Side-chain edits in a nanobody against an Astrithrvirus peptidase C51 domain

Target, a peptidase C51 domain-containing protein from Astrithrvirus: MMHDKAAEYIGINAERKRGLMNYYNENCARFVKPSRRYYIKDGDNWCAMFTSVIANMYGLSPDQFPYEVSVGEQVKLARQMGIYTANMELAKPDDLIIFDWQGVNGWPDHVGFIKEIKNGVITTIEGNYKGTVGGRIIAMNSKFINGVIRL

Starting nanobody (numbered sequentially, like the target): EVQLLESGGGLVQPGGSLRLSCAASGRTSSLAFMGWFRQAPGKGREFVATISLDSGSAYYGDSVKGRFTISRDNSKNTAYLQMNSLRAEDTAVYYCAALRRDGGRFNDAEDYNYWGQGTQVTVSS

Computed backbone of the complex, before any changes:
Amino acid sequence: MMHDKAAEYIGINAERKRGLMNYYNENCARFVKPSRRYYIKDGDNWCAMFTSVIANMYGLSPDQFPYEVSVGEQVKLARQMGIYTANMELAKPDDLIIFDWQGVNGWPDHVGFIKEIKNGVITTIEGNYKGTVGGRIIAMNSKFINGVIRL
Amino acid sequence: EVQLLESGGGLVQPGGSLRLSCAASGRTSSLAFMGWFRQAPGKGREFVATISLDSGSAYYGDSVKGRFTISRDNSKNTAYLQMNSLRAEDTAVYYCAALRRDGGRFNDAEDYNYWGQGTQVTVSS
Repeated sequence: MMHDKAAEYIGINAERKRGLMNYYNENCARFVKPSRRYYIKDGDNWCAMFTSVIANMYGLSPDQFPYEVSVGEQVKLARQMGIYTANMELAKPDDLIIFDWQGVNGWPDHVGFIKEIKNGVITTIEGNYKGTVGGRIIAMNSKFINGVIRL
Repeated sequence: EVQLLESGGGLVQPGGSLRLSCAASGRTSSLAFMGWFRQAPGKGREFVATISLDSGSAYYGDSVKGRFTISRDNSKNTAYLQMNSLRAEDTAVYYCAALRRDGGRFNDAEDYNYWGQGTQVTVSS
């Protein structure tokens, strides 16, 4: 499953992080339409890039996965593809969980993979967690959850 | 309140093995993860391993993958860290820690709620 592949990267160092960025630029960026295409650089936020890299390594096509480097643009694309929902009862392992930590305007700011859902608690695997790959637990009814991208 | 009782540290030669144990007592039903962090002299606490008490899913720091194995026995509220192929770089104080169901980042020491007093592990020829 994609979340298992994502978990292999927990705690990676800067060299391995640059390797993921190079992978994105060589293999994923071309799936983004030319007007939005961006080659990710050191210092950029990279949680959406991480999800795109894992999805590409897993073999998802751009018809199946919203390739992007911006969380907000990734969610916009997922809505256009008909695979976004705010209904957390539909969430499953391997879905993308979307966060809005910053406020109430509805613009999402972070993304990760759902690893598992048990006893009303979601376990995630996330890129760009303190400069590396990490995970968290969060209550399914948390106000910080924007929704999920169903994959 | 939760208390963590650690055991199993010591001195070992490079290539050797040790097994750490951490027994939780008190309000253990509030816990979601148990794991280990380690601290070498002059460094911060490094994530070593953690395990979900609900699912048994295990997660490892990059430096220990393939050498260390975390497990748990929920009937004893105990986690175990089997440390194989030990290296000089593994020398540290190992701290058992527990993360509550309230939430938090399971590979971030700052989010862990309960801590043991630490167990010295020394790998020296």

All structures and binding effects described here came from computation, not measurement.

Mutant 1. The binder received p.Tyr59Ile + p.Arg105His. Tyr59, in CDR2, had rested against target Ile10, Lys115 and Ile125, while Arg105, in CDR3, had lain against target Tyr129, close to the like charge of target Arg136. Following these edits, the target was predicted to be bound better than by the starting design, and the mutant became the baseline. Ile59 touched only Lys115, whereas His105 contacted Tyr129, Gly135 and Arg136. Binder Ser57 also moved its hydrogen bond from target Glu116 to Lys115. Relief of charge repulsion may have helped, although neither edit was tested alone.

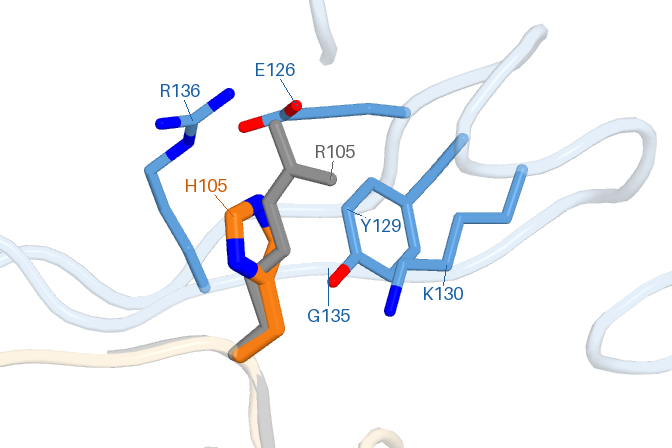
The p.Arg105His site near target Tyr129, Gly135 and Arg136, with the old side chain gray, the new one orange and target residues blue. Here and below, any dashes link polar atoms that lie close in one sampled model; the text counts only contacts that most of the models share.

Mutant 2. The edits p.Phe106Gln + p.Asn107Glu changed adjacent CDR3 residues. Phe106 had contacted target Ile10, Thr123, Gly134, Gly135 and Arg136, and both residues had hydrogen-bonded to the Gly135 backbone. Introducing the pair sharply lowered predicted affinity, and the baseline was kept. No reliable bound structure emerged. Loss of the aromatic ring was a plausible cause, but so was the new charge at 107.

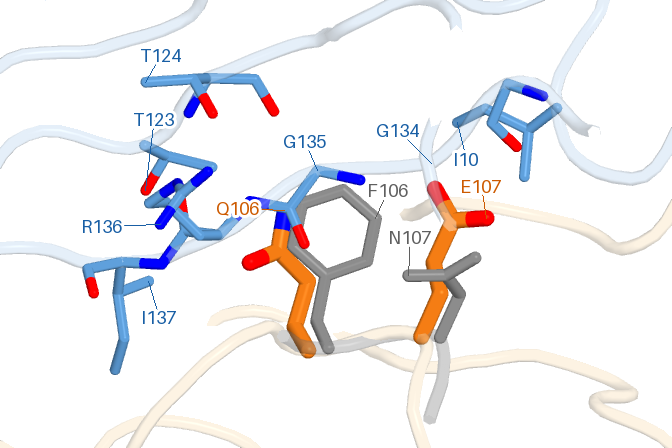
The edits p.Phe106Gln + p.Asn107Glu, superimposed on the baseline pose, near target Ile10, Thr123 and Gly134 to Arg136.

Mutant 3. In p.Ser57Asn + p.Leu99Ile, the CDR2 serine had hydrogen-bonded to target Lys115 and the CDR3 leucine had leaned on target Ile137. Binding was modelled for the pair, which hurt it, so neither edit was retained. Asn57 bonded to Glu116 instead, while Ile99 still reached Ile137. Either the change of partner or the altered branching at 99 could have been responsible.

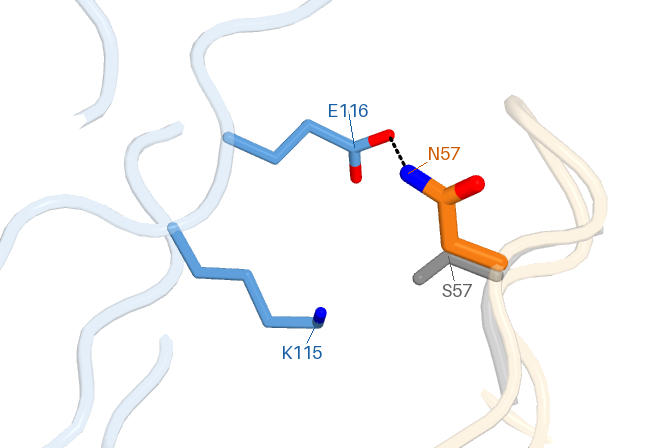
The p.Ser57Asn site beside target Lys115 and Glu116.

Mutant 4. The edit p.Ser55Asn replaced a CDR2 hydroxyl that had hydrogen-bonded to target Glu116. Predicted affinity showed a steep decline from the baseline, which stayed in place. The complex could not be modelled with confidence. Asparagine can also donate hydrogen bonds, so the result suggested that the short reach of serine mattered.

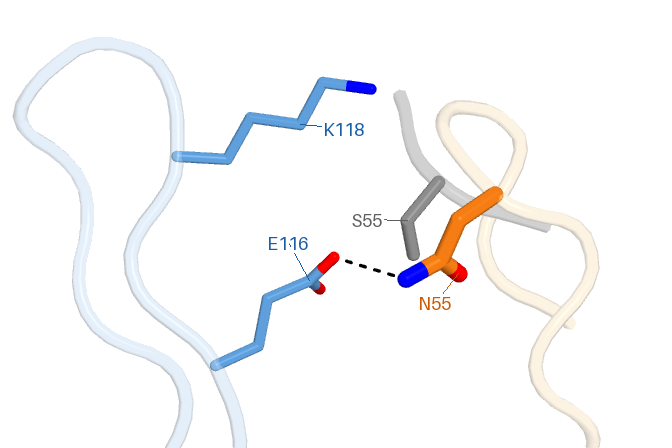
The p.Ser55Asn site beside target Glu116 and Lys118.

Mutant 5. With p.Ser55Arg, the same partner of target Glu116 became long and positively charged. When this edit entered the baseline, predicted binding fell greatly, and it was discarded. No dependable pose was found. Although arginine could in principle pair with glutamate, both replacements at 55 were larger than serine, which pointed to limited room or strict bonding geometry.

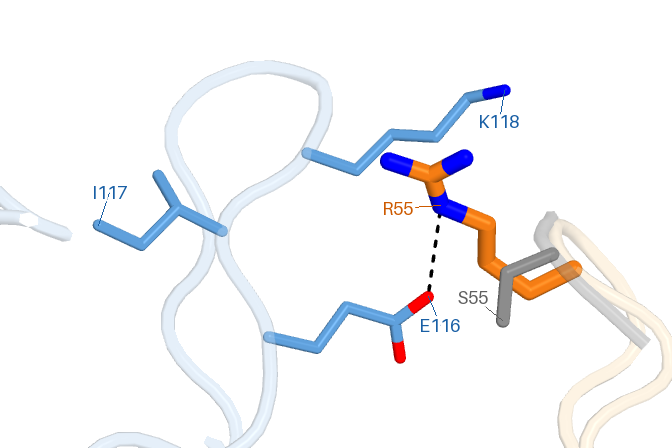
The p.Ser55Arg site beside target Glu116, Ile117 and Lys118.

Mutant 6. The CDR3 edit p.Asp108Phe replaced a carboxylate that had formed a salt bridge with target Lys130 and a hydrogen bond with Tyr129. After this edit, the target was expected to be bound less well than by the baseline, which was retained. Phe108 lay against both residues but could make neither polar interaction. Nonpolar contact apparently did not compensate, even with a new hydrogen bond from binder His105 to Tyr129.

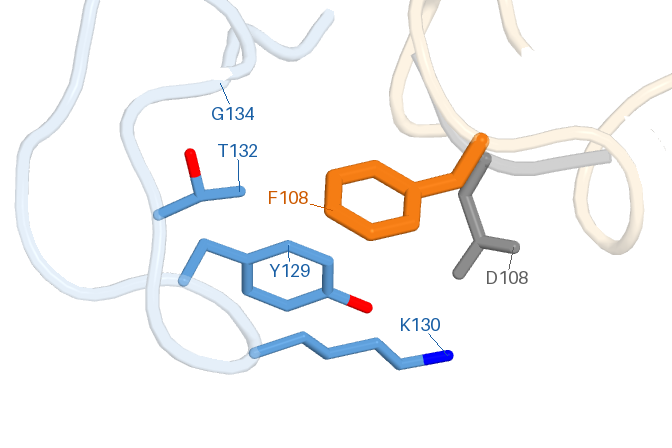
The p.Asp108Phe site near target Tyr129 and Lys130.

Mutant 7. The edit p.Phe106Tyr added a hydroxyl to the CDR3 ring that had sat among target Ile10, Thr123 and Gly134 to Arg136. Introducing it raised predicted affinity, and this mutant became the baseline. Tyr106 kept the contacts with Thr123, Gly135 and Arg136, including the backbone pairing with Gly135. It no longer lay against Ile10 or Gly134, but gained a hydrogen bond to the backbone of target Thr124. The benefit probably came from reaching this polar group while preserving the ring.

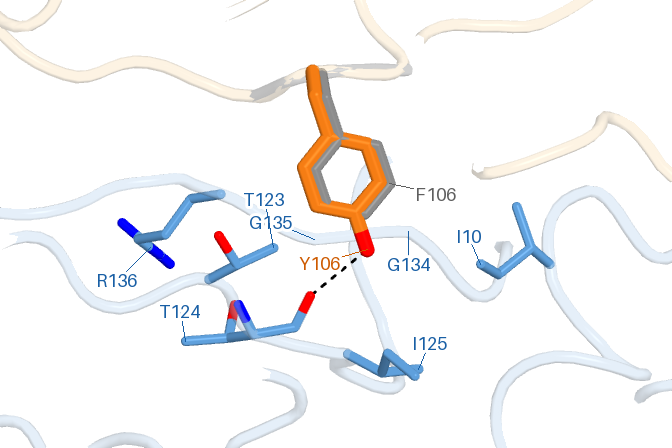
The p.Phe106Tyr site among target Ile10, Thr123, Thr124, Gly135 and Arg136.

Mutant 8. The pair p.Ser57Tyr + p.His105Met altered the CDR2 partner of target Lys115 and the CDR3 ring lying on target Tyr129, Gly135 and Arg136. In the computed comparison these edits hurt binding badly, and both were dropped. The mutant had no trustworthy pose. Crowding by Tyr57 or loss of the histidine ring might have explained this, but the two could not be separated.

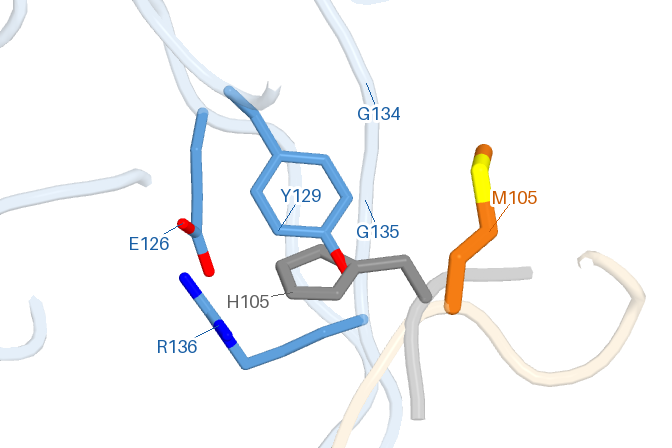
The p.His105Met site near target Tyr129, Gly135 and Arg136.

Mutant 9. The edit p.His105Phe put a nonpolar ring in place of the polar one touching target Tyr129, Gly135 and Arg136. The affinity prediction was a decline from the baseline, so histidine stayed. Phe105 touched the same three residues, and the contacts therefore did not explain the difference. A smaller ring capable of hydrogen bonding may have suited this partly polar surface better.

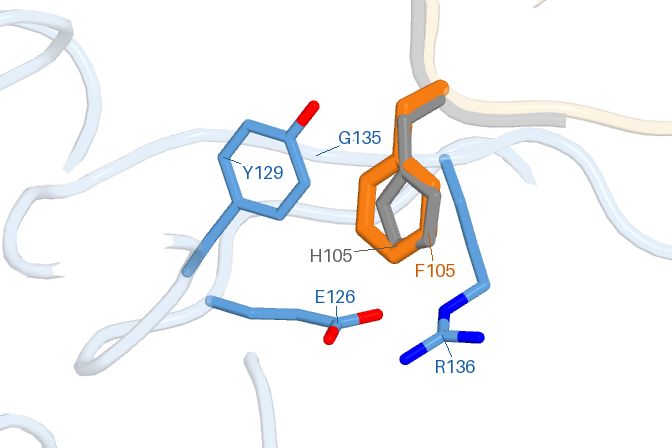
The p.His105Phe site near target Glu126, Tyr129, Gly135 and Arg136.

Mutant 10. The edits p.Gly103Leu + p.Asn107Leu placed two leucines in CDR3. Gly103 had only grazed target Ile137, while Asn107 had touched Gly134 and hydrogen-bonded to the Gly135 backbone. When both were introduced, predicted binding declined severely, and the baseline stood. Leu103 reached target Trp101 and Ile138, and Leu107 contacted Ile10 and Gly134. However, the bond from 107 to Gly135 disappeared, as did the salt bridge between binder Glu110 and target Lys130. These losses, or reduced loop flexibility without glycine, may have outweighed the added hydrophobic contact.

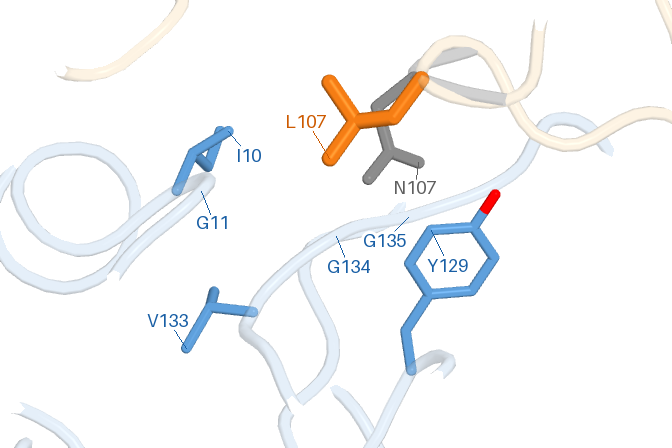
The p.Asn107Leu site near target Ile10, Gly134 and Gly135.

Mutant 11. The edit p.Asn107Thr offered a shorter polar side chain at the CDR3 contact with target Gly134 and Gly135. Following it, the target was predicted to be bound about as well as by the baseline, and asparagine was kept. Thr107 preserved both the Gly134 contact and the hydrogen bond to the Gly135 backbone, which probably accounted for the tolerance. Binder Asp54 lost a hydrogen bond to target Asn119 without evident cost.

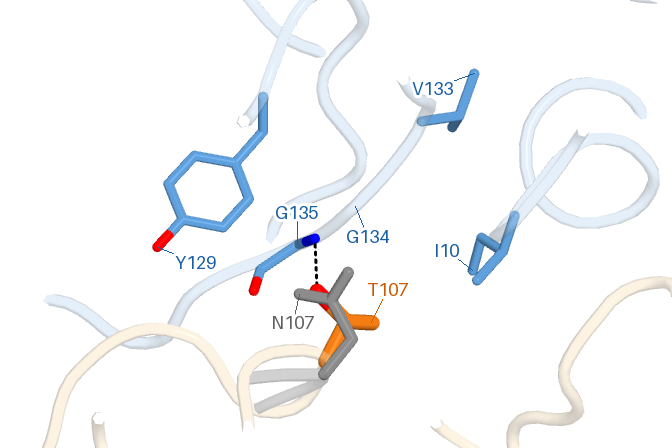
The p.Asn107Thr site near target Val133, Gly134 and Gly135.

Mutant 12. The edit p.Tyr106His shrank the CDR3 ring that had contacted target Thr123, Gly135 and Arg136 and bonded to the Thr124 backbone. Introducing it greatly lowered expected affinity, so tyrosine remained. No convincing complex was obtained. Since phenylalanine had served here without a hydroxyl, histidine was probably too small or too polar to fill the site.

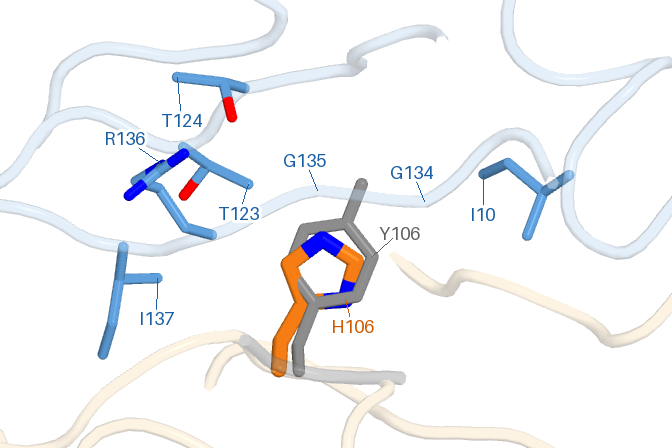
The edit p.Tyr106His, superimposed on the baseline pose, near target Thr123, Thr124, Gly135 and Arg136.

Mutant 13. The edit p.Gly104Asp added an acidic side chain to a CDR3 residue that had paired with target Ile137 through a backbone hydrogen bond. Binding was computed for this edit, which helped, and the mutant became the baseline. Asp104 kept the backbone bond and formed a salt bridge with target Arg136, to which binder His105 now also hydrogen-bonded. Complementing that positive charge was the likely source of the gain.

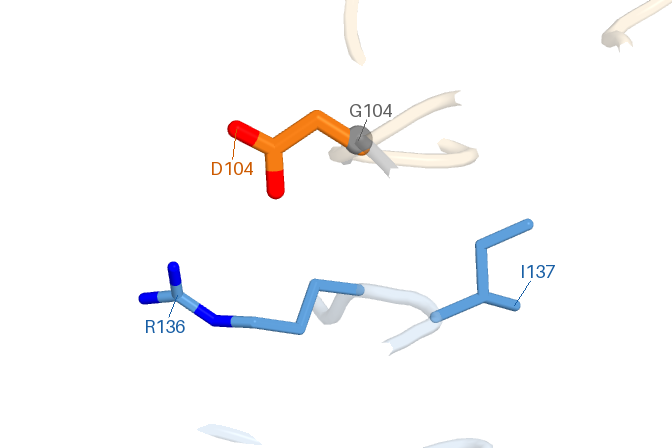
The p.Gly104Asp site beside target Arg136 and Ile137.

Mutant 14. The pair p.Tyr106Asp + p.Asp111Tyr changed two CDR3 residues. Tyr106 had engaged target Thr123, Thr124, Gly135 and Arg136, whereas Asp111 had merely brushed target Tyr129. Predicted affinity fell far below that of the baseline, which was kept. The binder could not be placed reliably. Removal of the large ring at 106 was the likelier cause, given mutant 12, although a contribution from Tyr111 was not excluded.

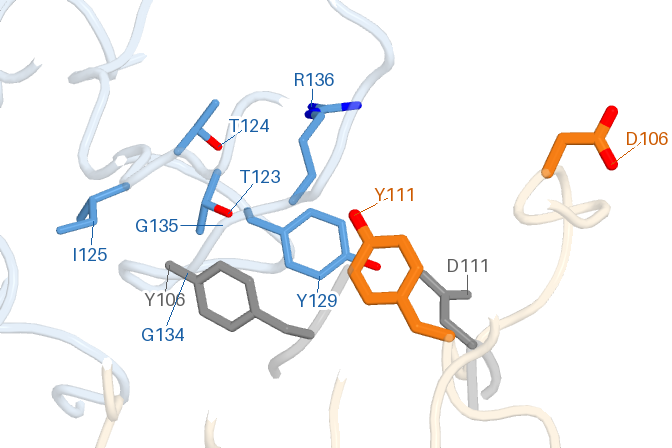
The edits p.Tyr106Asp + p.Asp111Tyr, superimposed on the baseline pose, near target Thr123, Thr124, Tyr129 and Arg136.

Mutant 15. The edit p.Arg101Tyr replaced a CDR3 arginine that had made only slight contact with target Ile137. When it was introduced, modelled binding dropped steeply, and arginine was retained. No credible pose resulted. So small a contact did not explain the loss, and Arg101 may instead have supported the shape of the loop.

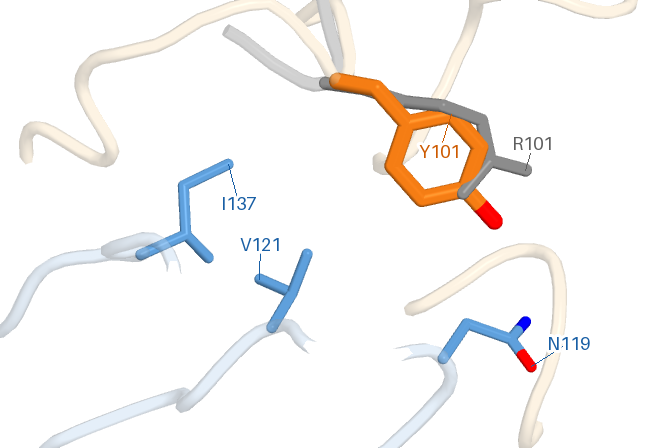
The edit p.Arg101Tyr, superimposed on the baseline pose, near target Asn119, Val121 and Ile137.

Mutant 16. The edit p.Ala32Gly removed the methyl group from a CDR1 residue at the fringe of target Ile137. Following it, the target was predicted to be bound far worse than by the baseline, and alanine stayed. The bound arrangement was uncertain. Direct contacts again offered little explanation, though glycine may have loosened the loop beside binder Phe33, which rested on Ile137.

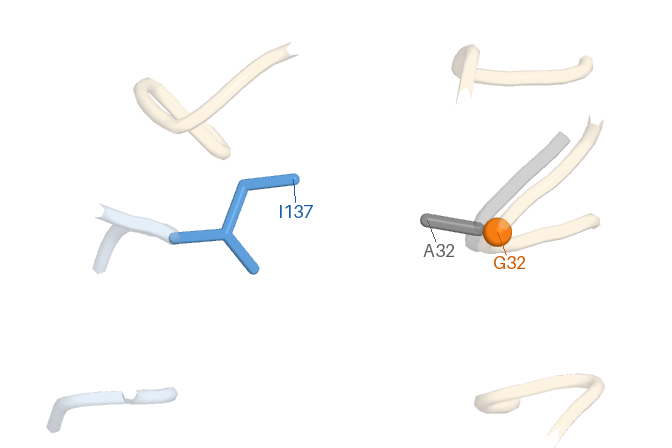
The edit p.Ala32Gly, superimposed on the baseline pose, near target Ile137.

The best design overall was mutant 13, carrying p.Tyr59Ile + p.Gly104Asp + p.Arg105His + p.Phe106Tyr. It had a confidently modelled interface and was predicted to bind far better than the starting nanobody.

Final sequence: EVQLLESGGGLVQPGGSLRLSCAASGRTSSLAFMGWFRQAPGKGREFVATISLDSGSAIYGDSVKGRFTISRDNSKNTAYLQMNSLRAEDTAVYYCAALRRDGDHYNDAEDYNYWGQGTQVTVSS

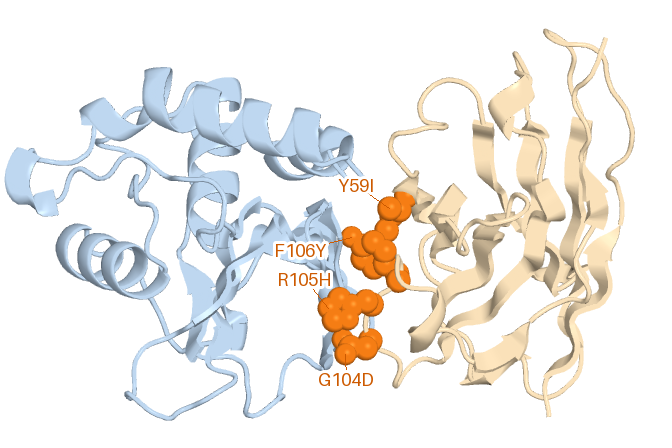
The final complex, with the target pale blue, the binder pale orange and side chains differing from the start shown as orange spheres.

The predictions favored a CDR3 laid along target Gly134 to Ile137 and held by backbone hydrogen bonds. Within that loop they preferred a large aromatic ring at 106, ideally tyrosine to reach target Thr124, with aspartate at 104 and histidine at 105 facing target Arg136. A small polar residue, asparagine or threonine, suited 107. Acidic side chains at binder 108 and 110 met target Lys130.

Elsewhere, the favored design kept serines at 55 and 57 for target Glu116 and Lys115. It placed hydrophobic Ile59 against target Ile10 and Lys115, and Phe33 and Leu99 against target Ile137, while framework Asp62 paired with target Arg16. The predictions argued against enlarging Ser55, shrinking the ring at 106, or substituting phenylalanine for the polar residues at 105 and 108. They also favored leaving binder Ala32 and Arg101 in place, despite how little either touched the target.